The target is a MaoC family dehydratase N-terminal domain-containing protein from Alphaproteobacteria.

Target sequence: MTAAPRFADIEVGDEIPGLDKEAIGRVQLALYAGASGDHNPIHLDDDAARAGGLPGAIAHGMLSLAFLGQLVGNWVPQSHIRELGGRFASIVALGEAVRCAGTVTAKSERDGEKRVELEITATTAAGKRAIVGKTVVALD

Starting minibinder sequence: GKYIIYIYPDPEDDDPPETVYDSDDPDDDLNGITVNPGEYVSIRFDDGEPDEELDIFLFDFPYYFN

In silico complex, binder last:
Amino acid sequence: MTAAPRFADIEVGDEIPGLDKEAIGRVQLALYAGASGDHNPIHLDDDAARAGGLPGAIAHGMLSLAFLGQLVGNWVPQSHIRELGGRFASIVALGEAVRCAGTVTAKSERDGEKRVELEITATTAAGKRAIVGKTVVALD
Amino acid sequence: GKYIIYIYPDPEDDDPPETVYDSDDPDDDLNGITVNPGEYVSIRFDDGEPDEELDIFLFDFPYYFN
Repeated sequence: MTAAPRFADIEVGDEIPGLDKEAIGRVQLALYAGASGDHNPIHLDDDAARAGGLPGAIAHGMLSLAFLGQLVGNWVPQSHIRELGGRFASIVALGEAVRCAGTVTAKSERDGEKRVELEITATTAAGKRAIVGKTVVALD
Repeated sequence: GKYIIYIYPDPEDDDPPETVYDSDDPDDDLNGITVNPGEYVSIRFDDGEPDEELDIFLFDFPYYFN
């Protein structure tokens, strides 16, 4: 993990190091179901997912958000994160790979704390936007 | 540390979000928090560190269960 950037070195429009996640796996989803407590069979069982109108098993939406947590945590210490979130625009199917990216959209100061805001995205290899979101971090 | 998880069922709507988890509420539980397509989730952190349970499934899991 590299040292956190300094506020003064950040410019609006800067891109942070991207993150490539391997294709979603069945074991990964089973383990995430245990870790998160979300045991919905649409994440584990292709037949259950298809009965619900899905192409087969899909990743938890919160897992995709966790990938964005990793994107940001690779860039700054976790204790500097002030906001993390996004809109869940598309499902991620079993077997799809996800790329995470972030771009600086604003710099500000709030209550003596220097802050940087980023647009963050999780995108499948086919180009679908799974999450379009935002993070706010504190920097020195 | 303090954190709150909000869900906006329709992010274009002016209505306030639903609070689905508040770390200061001893009755709240992170277990099984889910989101539907189209919804917006916002996790807001006060200056403290997140609790151990949030770390496991949000911040630690992607490093260990790739």

All structures and mutation effects described here are computed rather than measured by experiment.

## Variant 1

In mutant F45→I, predicted target binding is preserved. Isoleucine keeps this strand position's contacts with target I81 and R82, including the backbone hydrogen bond to R82, so the aromatic ring appears dispensable. The starting design remains the incumbent, the best design so far and the parent of the next variant.

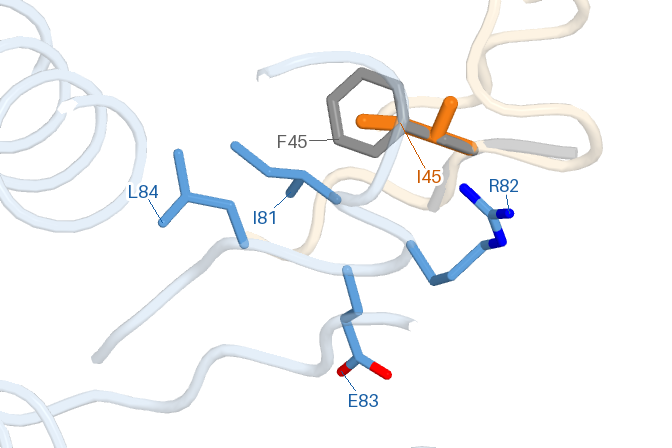
F45→I, with the old side chain in gray, the new one in orange and target I81, R82, E83 and L84 in blue. These views use one predicted model apiece and draw its polar contacts as dashes; the text counts only contacts that most of the models share.

## Variant 2

The modeled complex suggests that F45→G + F59→R + Y63→H loosens binding relative to the incumbent. Binder G45 keeps only its backbone bond, and H63 loses the tyrosine's contacts with target Q70 and N74. In the binder's helix, R59 touches target Q78 but gives up G69, I81 and L84. The pose shifts, plausibly through lost nonpolar packing, though no single mutation can be blamed.

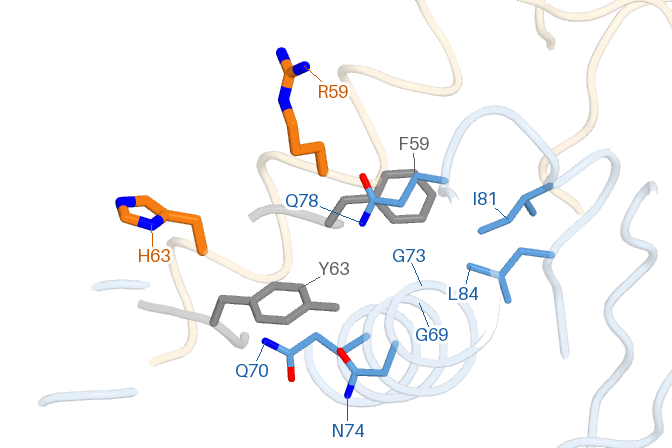
F59→R and Y63→H with target G69, Q70, N74, Q78, I81 and L84.

## Variant 3

The model indicates that Y40→L + F57→V + F59→S greatly weakens the interface. Three aromatic side chains that contacted the target from the binder's strand and helix become smaller at once, and the binder can no longer be placed reliably.

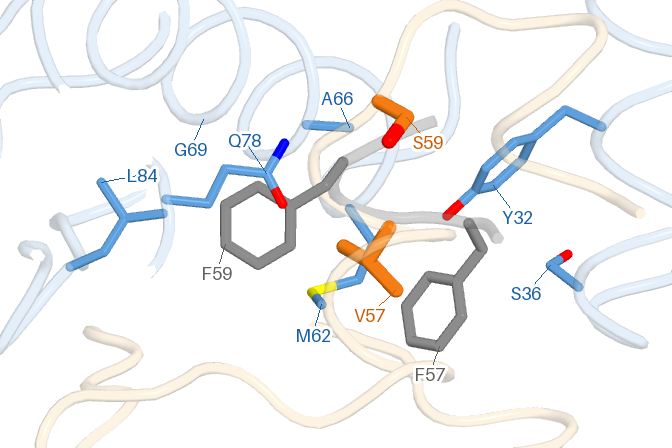
F57→V and F59→S with target Y32, S36, M62, G69, Q78 and L84.

## Variant 4

Next is P50→I, which is predicted to help binding. The loop proline only grazes target Q78, whereas isoleucine rests against it, probably adding useful buried surface. Target Q78 also gains a hydrogen bond to the backbone of binder G48 and loses one to binder D55. This variant becomes the incumbent.

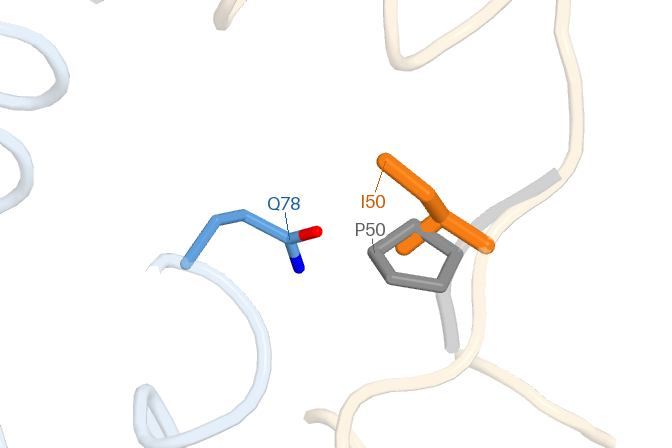
P50→I with target Q78.

## Variant 5

Y40→L is predicted to make the design bind worse. The strand tyrosine lies across target G85, G86 and R87, while leucine no longer reaches G85. A flat ring probably suits the backbone surface that these glycines leave exposed.

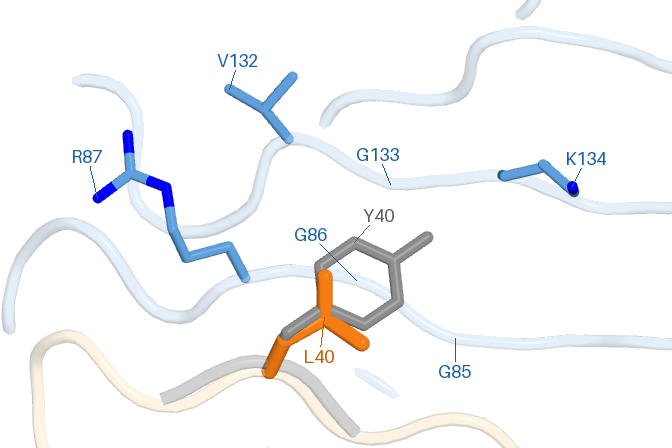
Y40→L with target G85–R87 and V132–K134.

## Variant 6

In mutant P62→A, computed binding is essentially unchanged. Alanine retains the backbone hydrogen bond to target K21 and the contacts with A66, F67 and Q70, suggesting that a small nonpolar residue suffices. The incumbent keeps proline.

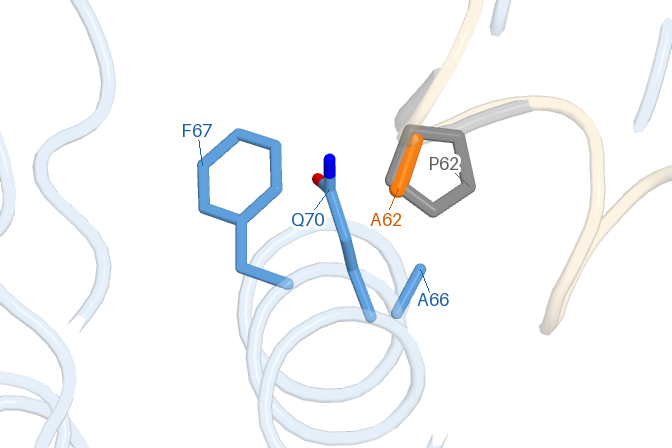
P62→A with target A66, F67 and Q70.

## Variant 7

Modeling suggests that I43→N loosens binding sharply. Binder I43 pairs with target L84 through the backbone, but the mutant has no dependable bound arrangement. Asparagine could make the same bond, so the likelier cause is a polar side chain disturbing hydrophobic packing or the strand itself.

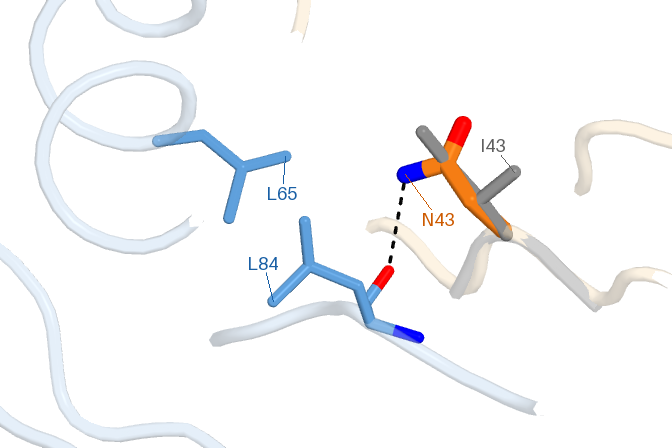
I43→N with target L65 and L84.

## Variant 8

According to the model, Y40→E weakens the interface. Like leucine, glutamate touches target G86 and R87 but loses G85. It forms no salt bridge with target R87, so the complementary charge seems a poor substitute for tyrosine's coverage.

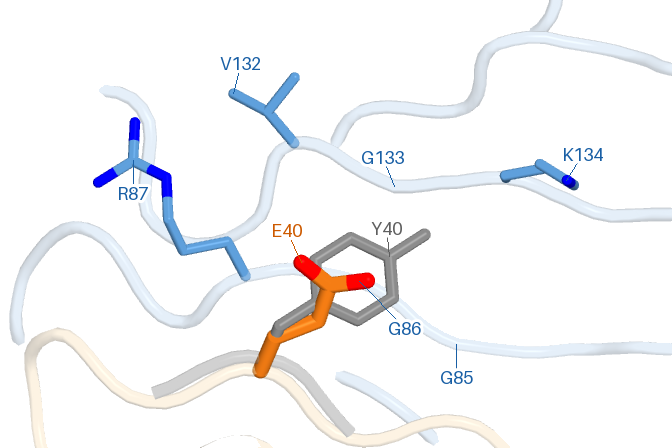
Y40→E with target G85–R87 and V132–K134.

## Variant 9

Consider Y40→W + R44→H + F59→L, which is predicted to hurt binding. Binder W40 extends its reach to target G133 and K134, and binder H44 still meets target E83. Binder L59 stays beside target Q78 but loses G69, I81 and L84, as arginine did. That loss is a plausible cause, although the mutations are not separated.

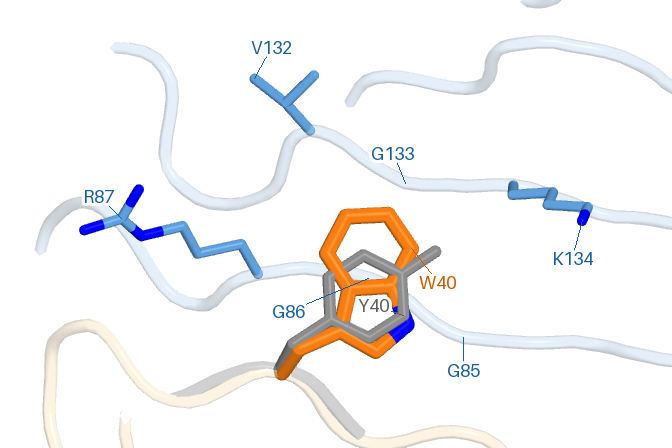
Y40→W with target G85–R87 and V132–K134.

## Variant 10

With E39→Q + V41→I + F57→I, the design is expected to bind about as well as the incumbent. All three positions keep their backbone hydrogen bonds. Binder I41 adds contacts with target M62 and L65, while binder I57 loses packing against target Y32, A35 and M62. Gains and losses may cancel, and the mutations are not retained.

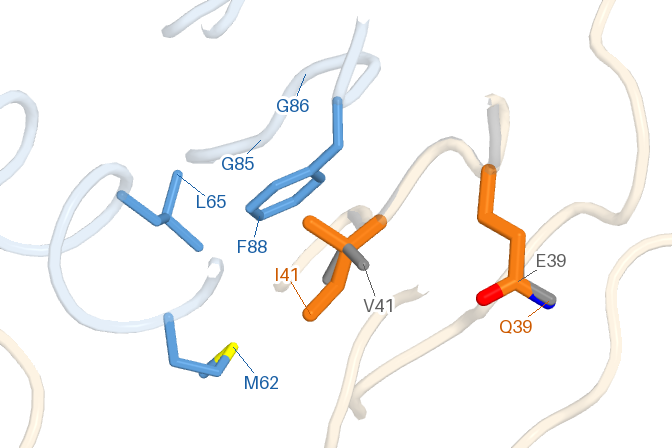
V41→I and E39→Q with target M62, L65, G85, G86 and F88.

## Variant 11

Mutant Y63→I preserves predicted binding and leaves the incumbent in place. Isoleucine still leans on target Q70 but cannot supply tyrosine's hydrogen bond to target N74, which therefore seems to contribute little.

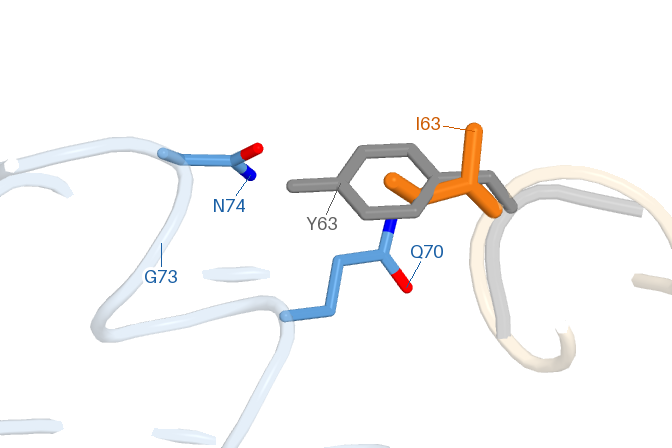
Y63→I with target Q70, G73 and N74.

## Variant 12

The modeled complex suggests that Y40→F + F57→M + L58→M does not appreciably change binding. Binder F40 still covers target G85–R87, and binder M58 still meets target L65 and A66. Binder M57 keeps target Y32, S36 and M62 but loses A35. Flexible methionines appear able to fill much the same nonpolar space. The incumbent stands.

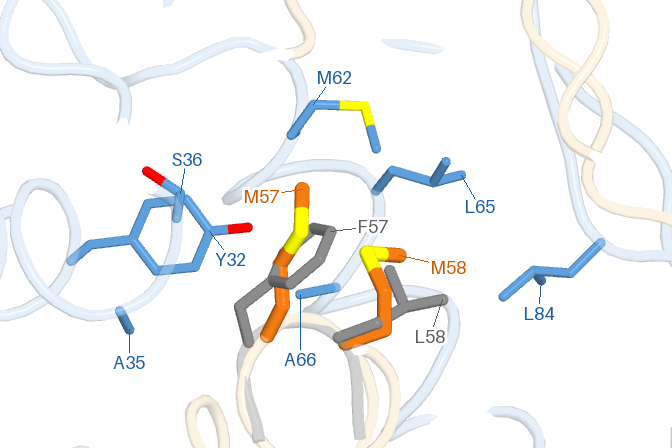
F57→M and L58→M with target Y32, A35, S36, M62, L65 and A66.

## Variant 13

The model indicates that V41→A weakens the interface. Both the backbone bond to target G86 and the contact with F88 persist, so a lost partner at this position does not explain the result. Alanine may simply fill the space less completely.

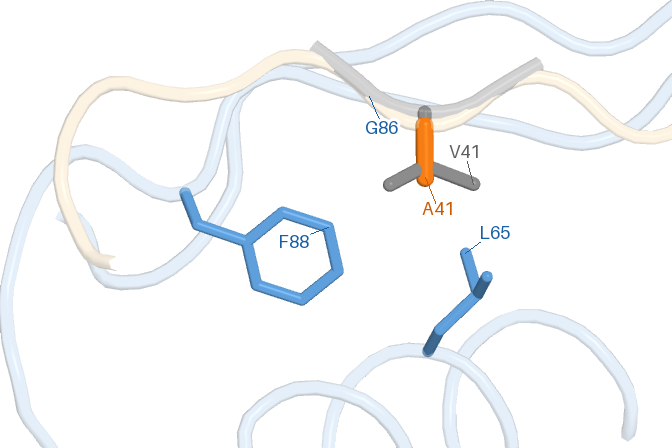
V41→A with target L65, G86 and F88.

## Variant 14

Next is Y40→F alone, which is predicted to hurt binding. The ring still spans target G85–R87, and the contacts do not explain why removing the hydroxyl matters. The same mutation is tolerated in variant 12, where the methionines may compensate.

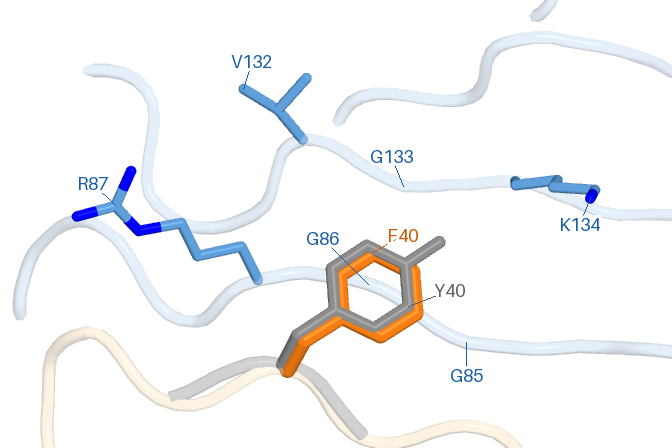
Y40→F with target G85–R87 and V132–K134.

## Variant 15

G32→V is predicted to make the design bind far worse. The loop glycine makes a backbone hydrogen bond with target S36, whereas valine has no lasting contact with the target. The loop probably needs glycine's small size or conformational freedom to approach so closely.

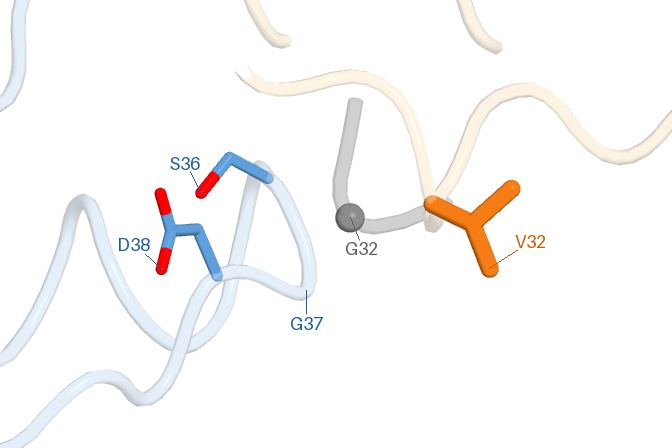
G32→V with target S36, G37 and D38.

## Variant 16

In mutant L30→F + I33→A + F61→D, predicted binding is greatly diminished. Binder F30 loses a marginal contact with target S36, while binder A33 settles against target M62. Binder D61 loses the whole patch that phenylalanine occupied, formed by target Q28, L31, Y32, A35 and L63. A charge at this largely hydrophobic site is a likely cause, though the loop mutations may contribute.

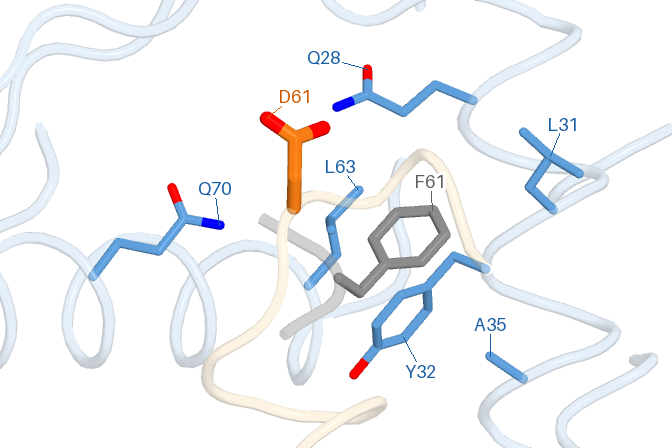
F61→D with target Q28, L31, Y32, A35 and L63.

## Variant 17

The modeled complex suggests that I56→R tightens binding. Isoleucine hardly reaches target A35, whereas the longer arginine hydrogen-bonds to its backbone, apparently giving the binder's helix an extra polar anchor. The mutation joins P50→I in the new incumbent.

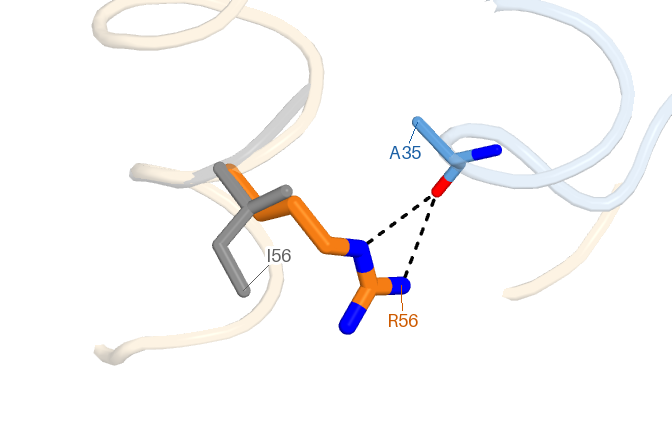
I56→R with target A35.

## Variant 18

According to the model, S42→R + F45→I + D55→K strengthens the interface. Binder R42 replaces serine's hydrogen bond to target E83 with a salt bridge and side-chain packing. Binder I45 keeps target R82 but loses I81 and E83. Binder K55 only brushes target Q78, which gains hydrogen bonds to binder F59 and D60 and loses the one to G48. The salt bridge is a plausible source of the gain, but no variant isolates it. All three mutations are carried forward.

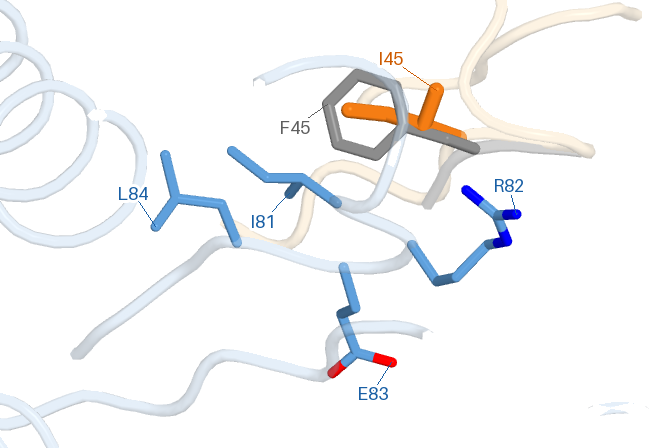
F45→I with target I81, R82, E83 and L84.

## Final design

The best design is variant 18, carrying S42→R + F45→I + P50→I + D55→K + I56→R. It is predicted to bind far better than the starting design, and its interface is modeled with confidence.

Final sequence: GKYIIYIYPDPEDDDPPETVYDSDDPDDDLNGITVNPGEYVRIRIDDGEIDEELKRFLFDFPYYFN

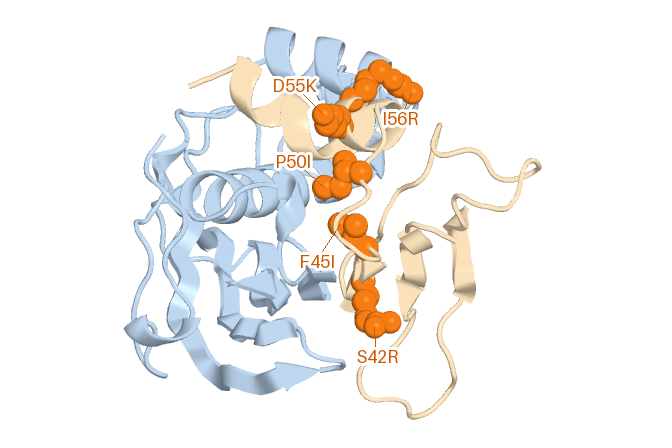
The final complex, with the target in pale blue, the binder in pale orange and side chains that differ from the start as orange spheres.

## What the target wants from a binder

The predictions favor a binder strand, residues 38–45, that pairs backbone to backbone with target R82–F88. Along this strand they prefer tyrosine at 40, a branched hydrophobic residue at 41 and isoleucine at 43. Arginine at 42, facing target E83, belongs to the best combination, and position 45 accepts phenylalanine or isoleucine.

They also favor a binder helix that presents nonpolar side chains. Phenylalanine appears suited to position 59, against target G69, I81 and L84, and to position 61, against target L31, Y32, A35 and L63, although both inferences rest on combined mutations. Binder positions 57, 58, 62 and 63 tolerate the nonpolar replacements tried in otherwise comparable designs. The individually established predicted gains come at positions that initially only graze the target: isoleucine at 50 against target Q78, and arginine at 56 reaching the backbone of target A35.

The predictions disfavor valine in place of binder G32, alanine at 41, asparagine at 43, and leucine, glutamate or even phenylalanine as a lone replacement at 40. Smaller or charged residues at 59 and 61 occur only in variants with weaker predicted binding.